Side-chain swaps in a minibinder against a putative nitroreductase

The target is a bacterial putative nitroreductase TM1586 domain-containing protein.

Target sequence: MDTIEAIRVRHSVRQYSGRPIPEDVRSELERVIEERNQEDGISHVQIIYGDPACFDSFMNRNGRFDGVQNYIALVAKKQDGAMERLGYIGEELVLTAQKMGLNTCWVAGSFNRKACKAKVGSDQKLYAVIAIGYGMTRGKASKSKDFDAVSKTRRQEAADWYVRGVEAALLAPTAMNQQKFVFEQTGEMARLSTKFGFYTKLDKGIVRYHFEAASGHEVTLV

Starting binder sequence: MIDEIIDMVVSIIDPNDDDQRQQLRVLRKYRRKFRESGSPSAPADIAITNELIKLVKEVNGDEEE

In silico complex, binder last:
Amino acid sequence: MDTIEAIRVRHSVRQYSGRPIPEDVRSELERVIEERNQEDGISHVQIIYGDPACFDSFMNRNGRFDGVQNYIALVAKKQDGAMERLGYIGEELVLTAQKMGLNTCWVAGSFNRKACKAKVGSDQKLYAVIAIGYGMTRGKASKSKDFDAVSKTRRQEAADWYVRGVEAALLAPTAMNQQKFVFEQTGEMARLSTKFGFYTKLDKGIVRYHFEAASGHEVTLV
Amino acid sequence: MIDEIIDMVVSIIDPNDDDQRQQLRVLRKYRRKFRESGSPSAPADIAITNELIKLVKEVNGDEEE
């Protein structure tokens, strides 16, 4: 499965079977994590296995979570740009996991921070977690906006790569399924901004990854 | 309690229709509990819960008549 197919079939999955993640799959996820952490000096992404307590909270129980054993912990230095970077890395890991037959679900906020096993330095913050494992289902598509609702550039005036990028961004997970991102074609690049919303900096990183992976062109954040 | 309910709506990434139906069930359950509580905070908690119900429906594209 290539990245474009992973984008199409990825859905948030909240119920997991408890089947262990095999060592070869763990090694690939850990390789990507280590490479990304070394690139920027701010990210401290970690993956934790066999720790169900992180997902034992009011929001997780009432948000239909069940059987979560493993999670990616999105830790970084407390600074501007951290959430955007973590959204980008986290979604790369989501799609890498999807290609290997795993399922995932982002959780911003209300996971059980006290129970989470991630190492968080005094200058760092745990911004979000991603549940990861073998789902009881493959998940189900969320509703999505139209192309013109999220693009300042009209579809018929846009380059083919830009259209592919926006279509991939419309398949990205966003907080509340809000889809408050807005793209505009600017020469060989795309400009990405957000309207008012919740966790929009995290959303920016997530949709940026989808756009860049599908289009092959860079996004500038506004 | 009201803070946890707010977080349930705001912090869920990529909710589908089933997730949103669950959110509404929980919101309506706690709205009823607030109405029955007799607490001085109940009017404010009910008002917030009503706004969260509207928000979930708006994001899902459902409009109340």
């Amino acid at each position: 499965m290539d990245t474009i197919e992973a984008i199409r079939v990825r859905h948030s999955v909240r119920q997991y079977s408890g089947r262990p993640i095999p060592e070869d799959v763990r090694s690939e996820l850990e390789r990507v994590i280590e490479e990304r952490n070394q690139e920027d000096g701010i990210s401290h992404v970690q993956i934790i296995y066999g720790d169900p307590a992180c997902f034992d909270s009011f929001m997780n129980r009432n948000g239909r979570f069940d059987g979560v054993q493993n999670y990616i912990a999105l830790v970084a230095k407390k600074q501007d740009g951290a959430m955007e970077r973590l959204g980008y890395i986290g979604e790369e890991l989501v799609l890498t996991a999807q290609k290997m037959g795993l399922n995932t679900c982002w959780v911003a906020g209300s996971f059980n921070r006290k129970a989470c096993k991630a190492k968080v330095g005094s200058d760092q913050k745990l911004y979000a977690v991603i549940a990861i494992g073998y789902g009881m289902t493959r998940g189900k598509a969320s509703k999505s906006k139209d192309f013109d609702a999220v693009s300042k550039t009209r579809r018929q005036e846009a380059a083919d790569w830009y259209v592919r990028g926006v279509e991939a961004a419309l398949l990205a997970p966003t907080a509340m399924n809000q889809q408050k991102f807005v793209f505009e074609q600017t020469g060989e690049m795309a400009r990405l901004s957000t309207k008012f919303g919740f966790y929009t900096k995290l959303d920016k990183g997530i949709v940026r990854y989808h756009f860049e992976a599908a289009s092959g062109h860079e996004v500038t954040l506004v | 309690m009201i803070d946890e309910i707010i977080d349930m709506v705001v912090s869920i990434i990529d909710p589908n229709d089933d997730d949103q139906r669950q959110q509404l069930r929980v919101l309506r359950k706690y709205r009823r509990k607030f109405r029955e509580s007799g607490s001085p905070s109940a009017p404010a908690d009910i008002a917030i819960t009503n706004e969260l119900i509207k928000l979930v429906k708006e994001v899902n594209g459902d409009e109340e008549e």

All structures and outcomes here are computed predictions, judged at the binding interface, and none is measured.

Step 1 makes two swaps in the starting binder, M1Y and D19W. Met1, at the N-terminus, rests against target Phe58, while Asp19 in helix 2 forms salt bridges with target Arg14 and Arg64. The pair is predicted to be strongly deleterious. The variant cannot be placed reliably on the target. Replacing a carboxylate between two arginines with a bulky indole is a plausible cause, though Tyr1 may share the blame.

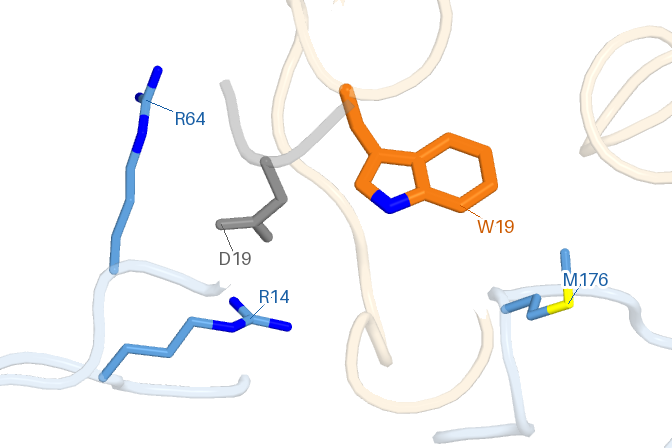
D19W beside target Arg14 and Arg64, with the old side chain gray, the new one orange and target residues blue. These views use one predicted model apiece and draw its polar contacts as dashes; the text counts only contacts that most of the models share.

Step 2 combines P15Q and V59I. Binder Pro15, in the loop after helix 1, hydrogen-bonds through its backbone to target Ser142, and both it and helix 3's Val59 lie against target Met176 and Asn177. The calculation heavily disfavors the result. No dependable binding mode emerges, perhaps because the loop needs proline's rigidity or because isoleucine crowds the shared patch.

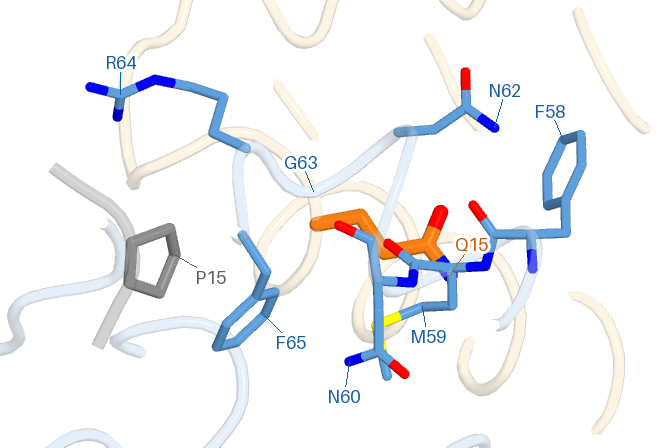
P15Q, with the variant overlaid on the earlier design's pose, shown with target Phe58, Asn62 and Arg64.

Step 3 tries E4L and D17Y. Glu4 in binder helix 1 leans on target Phe58, and Asp17 in helix 2 pairs with target Lys143. This is expected to be a much weaker binder. Its position on the target is uncertain, but removing two acids may be costly against a site rich in lysine and arginine.

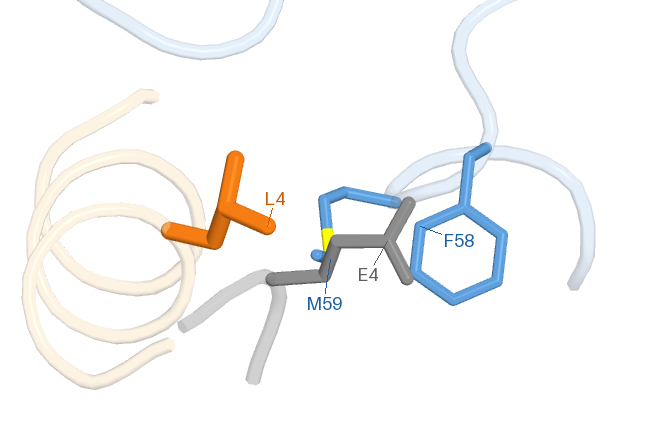
E4L with target Phe58 and Met59.

Step 4 makes the swap I13F in the binder loop. Ile13 sits among target Trp106, Ala108, Pro173, Thr174 and Ala175, with its backbone hydrogen-bonded to target Arg14. The swap is predicted to be strongly beneficial and is carried forward. Phe13 gives up Pro173, keeps the other contacts and reaches target Leu202 and Ile206. The longer aromatic side chain probably fills a hydrophobic pocket that isoleucine only partly occupies.

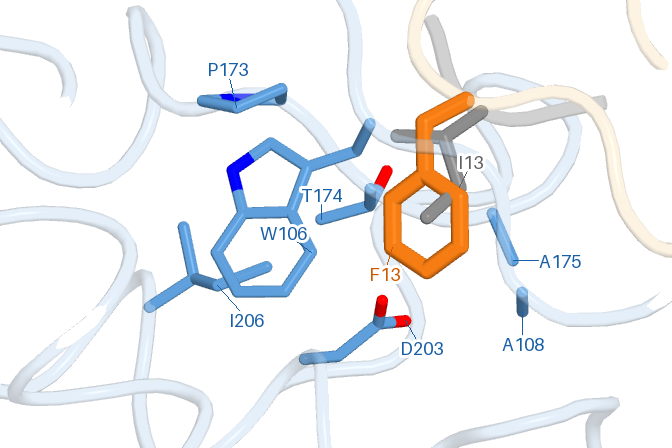
I13F with target Trp106, Ala108, Ala175 and Ile206.

Step 5 pairs F13L with N16Y. Binder Phe13 occupies that pocket, and Asn16, further along the loop, touches target Lys140. Against the best design so far, the pair is predicted to be very harmful. There is no trustworthy pose to inspect. Leucine may underfill the pocket, but its effect cannot be separated from the tyrosine's.

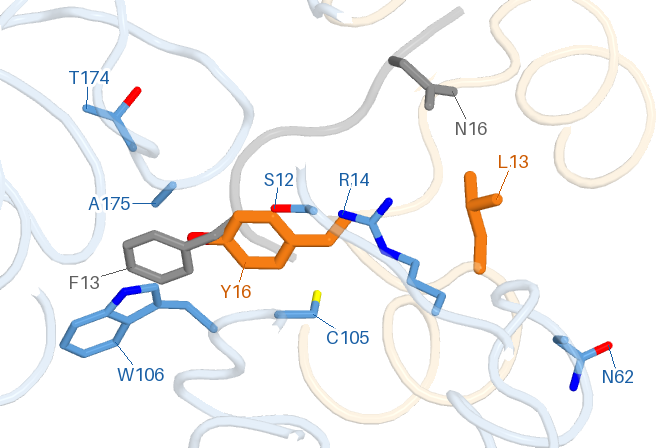
N16Y and F13L, with the variant overlaid on the earlier design's pose, shown with target Arg14, Trp106 and Thr174.

Step 6 is D7E in binder helix 1, where Asp7 now only grazes target Gly109 and Ser110. The swap is predicted to be neutral and is not kept. Glu7 packs against both residues and hydrogen-bonds to target Tyr199. The added contacts may only just repay the cost of ordering a longer, charged side chain.

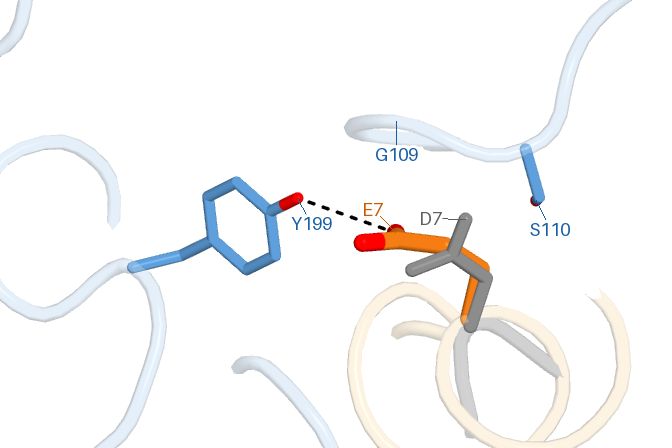
D7E with target Gly109, Ser110 and Tyr199.

Step 7 brings F13G and N16Q, again changing the binder's pocket-filling ring and the asparagine beside target Lys140. The variant is strongly disfavored by the calculation. It finds no well-defined placement. Glycine would empty the pocket and loosen the loop, which seems a larger disturbance than lengthening an amide, although neither swap is tested alone.

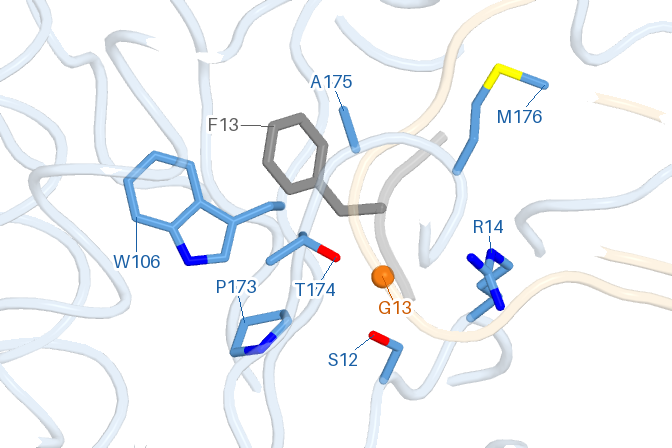
F13G with target Trp106, Pro173, Thr174 and Ala175.

Step 8 introduces I12T and D17E. Binder Ile12, in the loop, touches target Met59 and shares a backbone hydrogen bond with target Met176, while Asp17 has no persistent partner in the best design so far. The pair is predicted to be helpful, and both swaps are kept. Thr12 preserves the backbone bond but leaves Met59, which binder Met8 now contacts. Glu17 has no persistent partner in this model either, so the contacts offer no clear explanation for the gain.

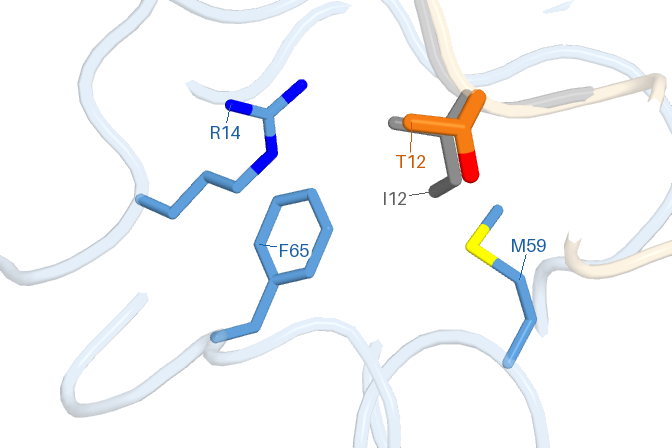
I12T with target Arg14, Met59 and Phe65.

Step 9 changes binder helix 1 with M8F and S11G. Met8 lies against target Met59, and Ser11 hydrogen-bonds to target Tyr199 and, backbone to backbone, to target Ala108. The variant is expected to be a stronger binder and becomes the best design so far. Phe8 spreads across target Phe58, Met59 and Asn62, while Gly11 keeps the backbone bond and loses the one to Tyr199. Broader packing by the ring, a closer fit at glycine, or both could be responsible.

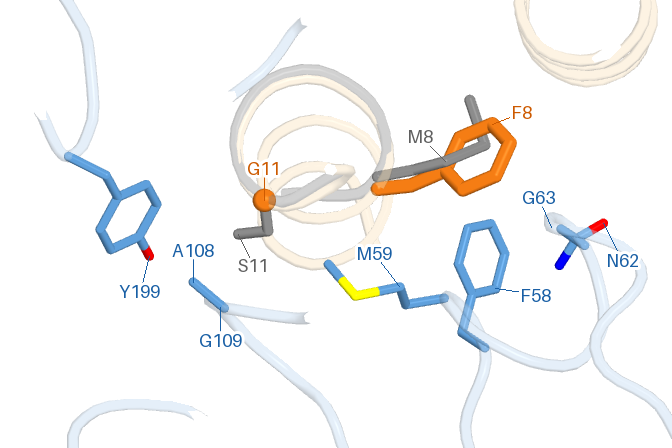
S11G and M8F with target Phe58, Met59, Asn62, Ala108 and Tyr199.

Step 10 applies F8M and V10L to the same helix. Binder Phe8 covers the patch just described, and Val10 touches target Met176 and Phe198. The combination is predicted to be harmless, with no gain, and is set aside. Met8 retains only target Met59, and Leu10 keeps valine's partners. This hints that Gly11 contributes to the previous gain, unless Leu10 is compensating for the lost ring.

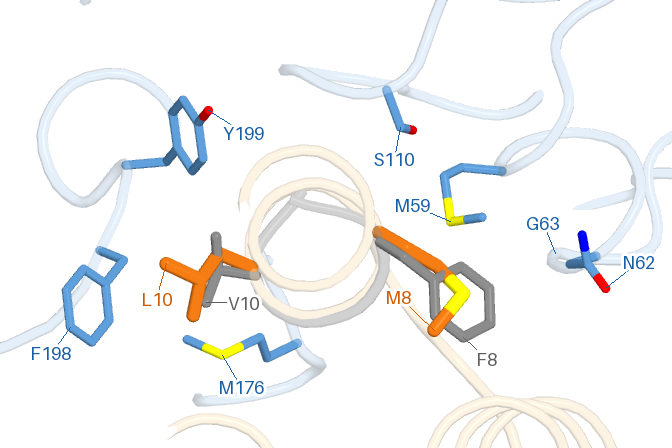
V10L and F8M with target Met59, Met176 and Phe198.

Step 11 tests T12V alone. Binder Thr12 engages the target through its backbone bond to Met176. The swap is predicted to be deleterious. Val12 keeps that bond and touches target Met59, as isoleucine did, while binder Met1 loses target Phe58. Since valine is nearly threonine's shape, with a methyl in place of the hydroxyl, the position seems to prefer some polarity. That reading also fits step 8.

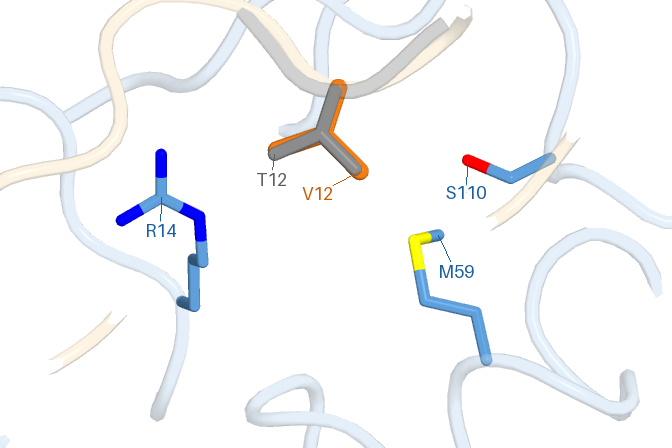
T12V with target Arg14, Met59 and Ser110.

Step 12, E4Q, removes the charge from binder Glu4, which lies against target Phe58. The calculation is indifferent, and Glu4 stays. Gln4 makes the same contact, suggesting that packing along the side chain matters more here than its charge.

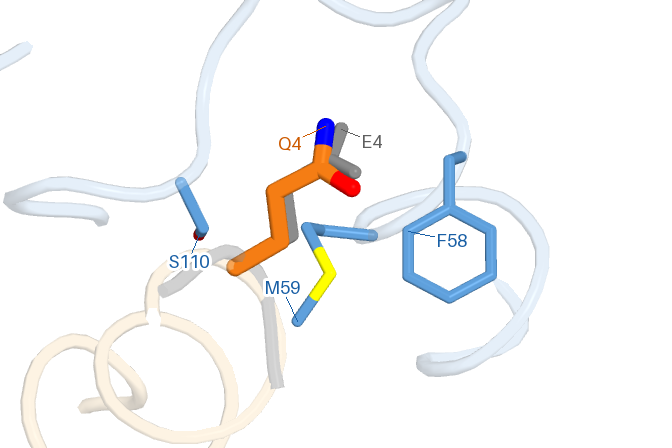
E4Q with target Phe58, Met59 and Ser110.

Step 13 alters the binder loop with F13I and P15D. Phe13 reaches target Leu202 and Ile206 in the pocket, and Pro15 contacts target Ser142, Met176 and Asn177. The result is expected to be a far weaker binder. Ile13 loses target Ala108, Leu202 and Ile206, along with the backbone bond to target Arg14. Asp15 gains a salt bridge to that arginine but lets go of Ser142 and Asn177. The new ion pair apparently cannot make up for a poorly filled pocket and the lost loop contacts.

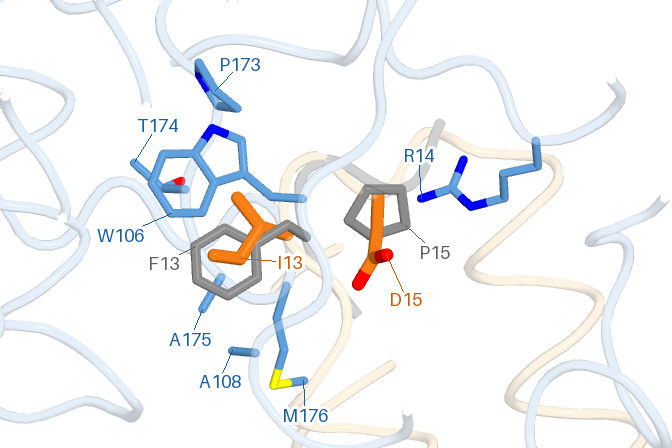
F13I and P15D with target Arg14, Trp106, Ala175 and Met176.

Step 14 combines F8Q with L55V. Binder Phe8 covers target Phe58, Met59 and Asn62, and Leu55 in helix 3 rests on target Met176. The pair is disfavored by the calculation. Gln8 hydrogen-bonds to the backbone of Met59 and Asn62, but it no longer touches Phe58, and neither do binder Glu4 and Ile5. Val55 scarcely reaches Met176. Lost hydrophobic packing at either site probably outweighs the new polar bonds.

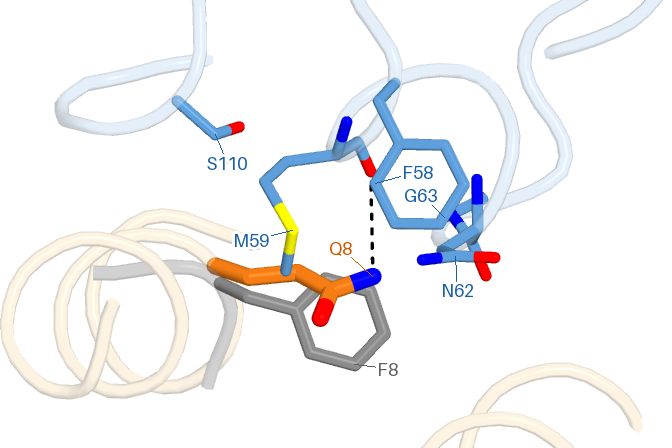
F8Q with target Phe58, Met59 and Asn62.

Step 15 makes F8R and L55M, replacing the same binder residues at the target's Phe58 patch and Met176. These swaps are predicted to be harmful. Arg8 touches target Phe58 and Met59 but not Asn62, and binder Ile5 slips off Phe58. Met55 keeps Met176 and adds target Phe198. With packing maintained at position 55, a charge on the largely nonpolar patch is the likelier problem, though it is not isolated.

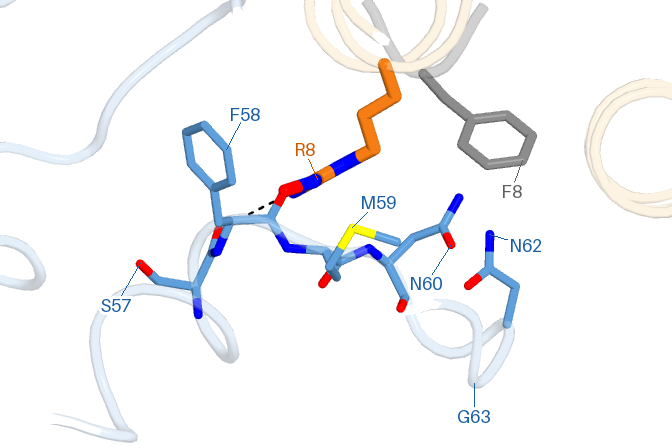
F8R with target Phe58, Met59 and Asn62.

Step 16 tries V9W and R25N. Val9 in binder helix 1 only brushes target Met176, and Arg25 in helix 2 sits near the similarly charged target Arg64. The pair is predicted to be severely deleterious. Trp9 packs against Met176 and Asn25 has no lasting contact, while binder Met1 and Ile5 both lose target Phe58. The large indole may displace helix 1, at a cost greater than any relief of charge repulsion.

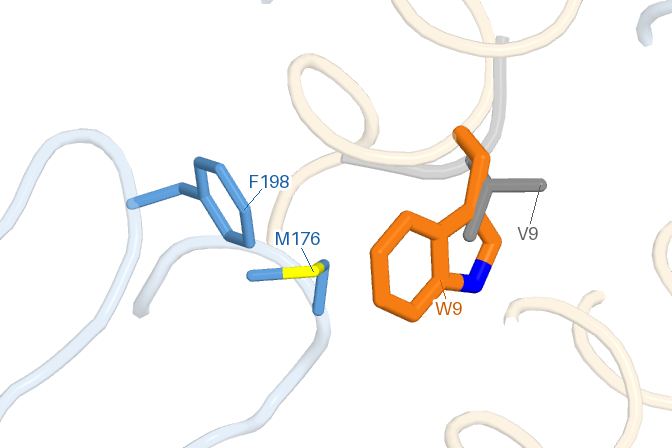
V9W with target Met176 and Phe198.

Step 17 is I5M, at a binder helix 1 residue that lies against target Phe58. The swap is predicted to be neutral, and Ile5 is retained. Met5 meets the same ring, so either hydrophobic side chain appears adequate.

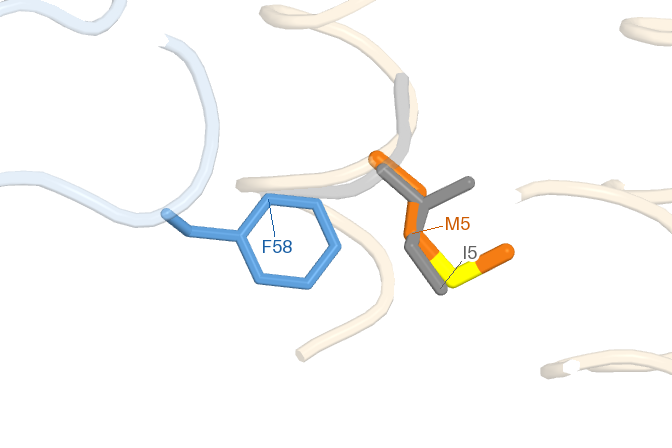
I5M with target Phe58.

The best design overall comes from step 9 and carries M8F, S11G, I12T, I13F and D17E. Its interface is modelled with confidence, and it is expected to be a much stronger binder than the start.

Final binder sequence: MIDEIIDFVVGTFDPNEDDQRQQLRVLRKYRRKFRESGSPSAPADIAITNELIKLVKEVNGDEEE

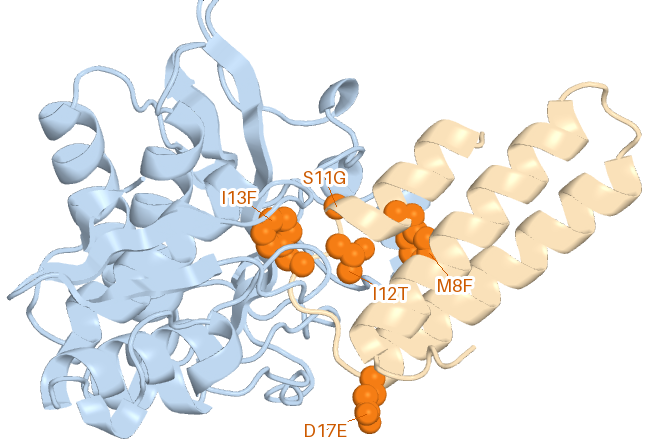
The whole final complex, with the target pale blue, the binder pale orange and side chains that differ from the start as orange spheres.

The predictions favor, above all, phenylalanine at binder position 13, reaching into the pocket lined by target Trp106, Leu202 and Ile206. Just before it, they favor a design with Gly11 and a small polar Thr12, whose backbones bond to target Ala108 and Met176. Binder Asp14, never varied, ties the loop to target Arg10, Ser12 and Ser142, and Pro15 lies against target Met176 and Asn177. In the final model, binder Glu17, Asp18 and Asp19 pair with target Lys143, Lys140 and Arg14 respectively, so acids appear to suit the start of helix 2.

Around the loop, the calculation favors hydrophobic packing, with binder positions 5 and 8 on the target's Phe58 and Met59 patch, and positions 10, 55 and 59 around target Met176. Conservative swaps at binder positions 4, 5 and 7 make little difference. The predictions argue against smaller side chains at position 13 and valine at 12. Less certainly, because these swaps come in pairs, they also argue against replacing Pro15, putting aromatics in place of the helix 2 acids, adding bulk at position 9, or placing a polar or charged residue at position 8.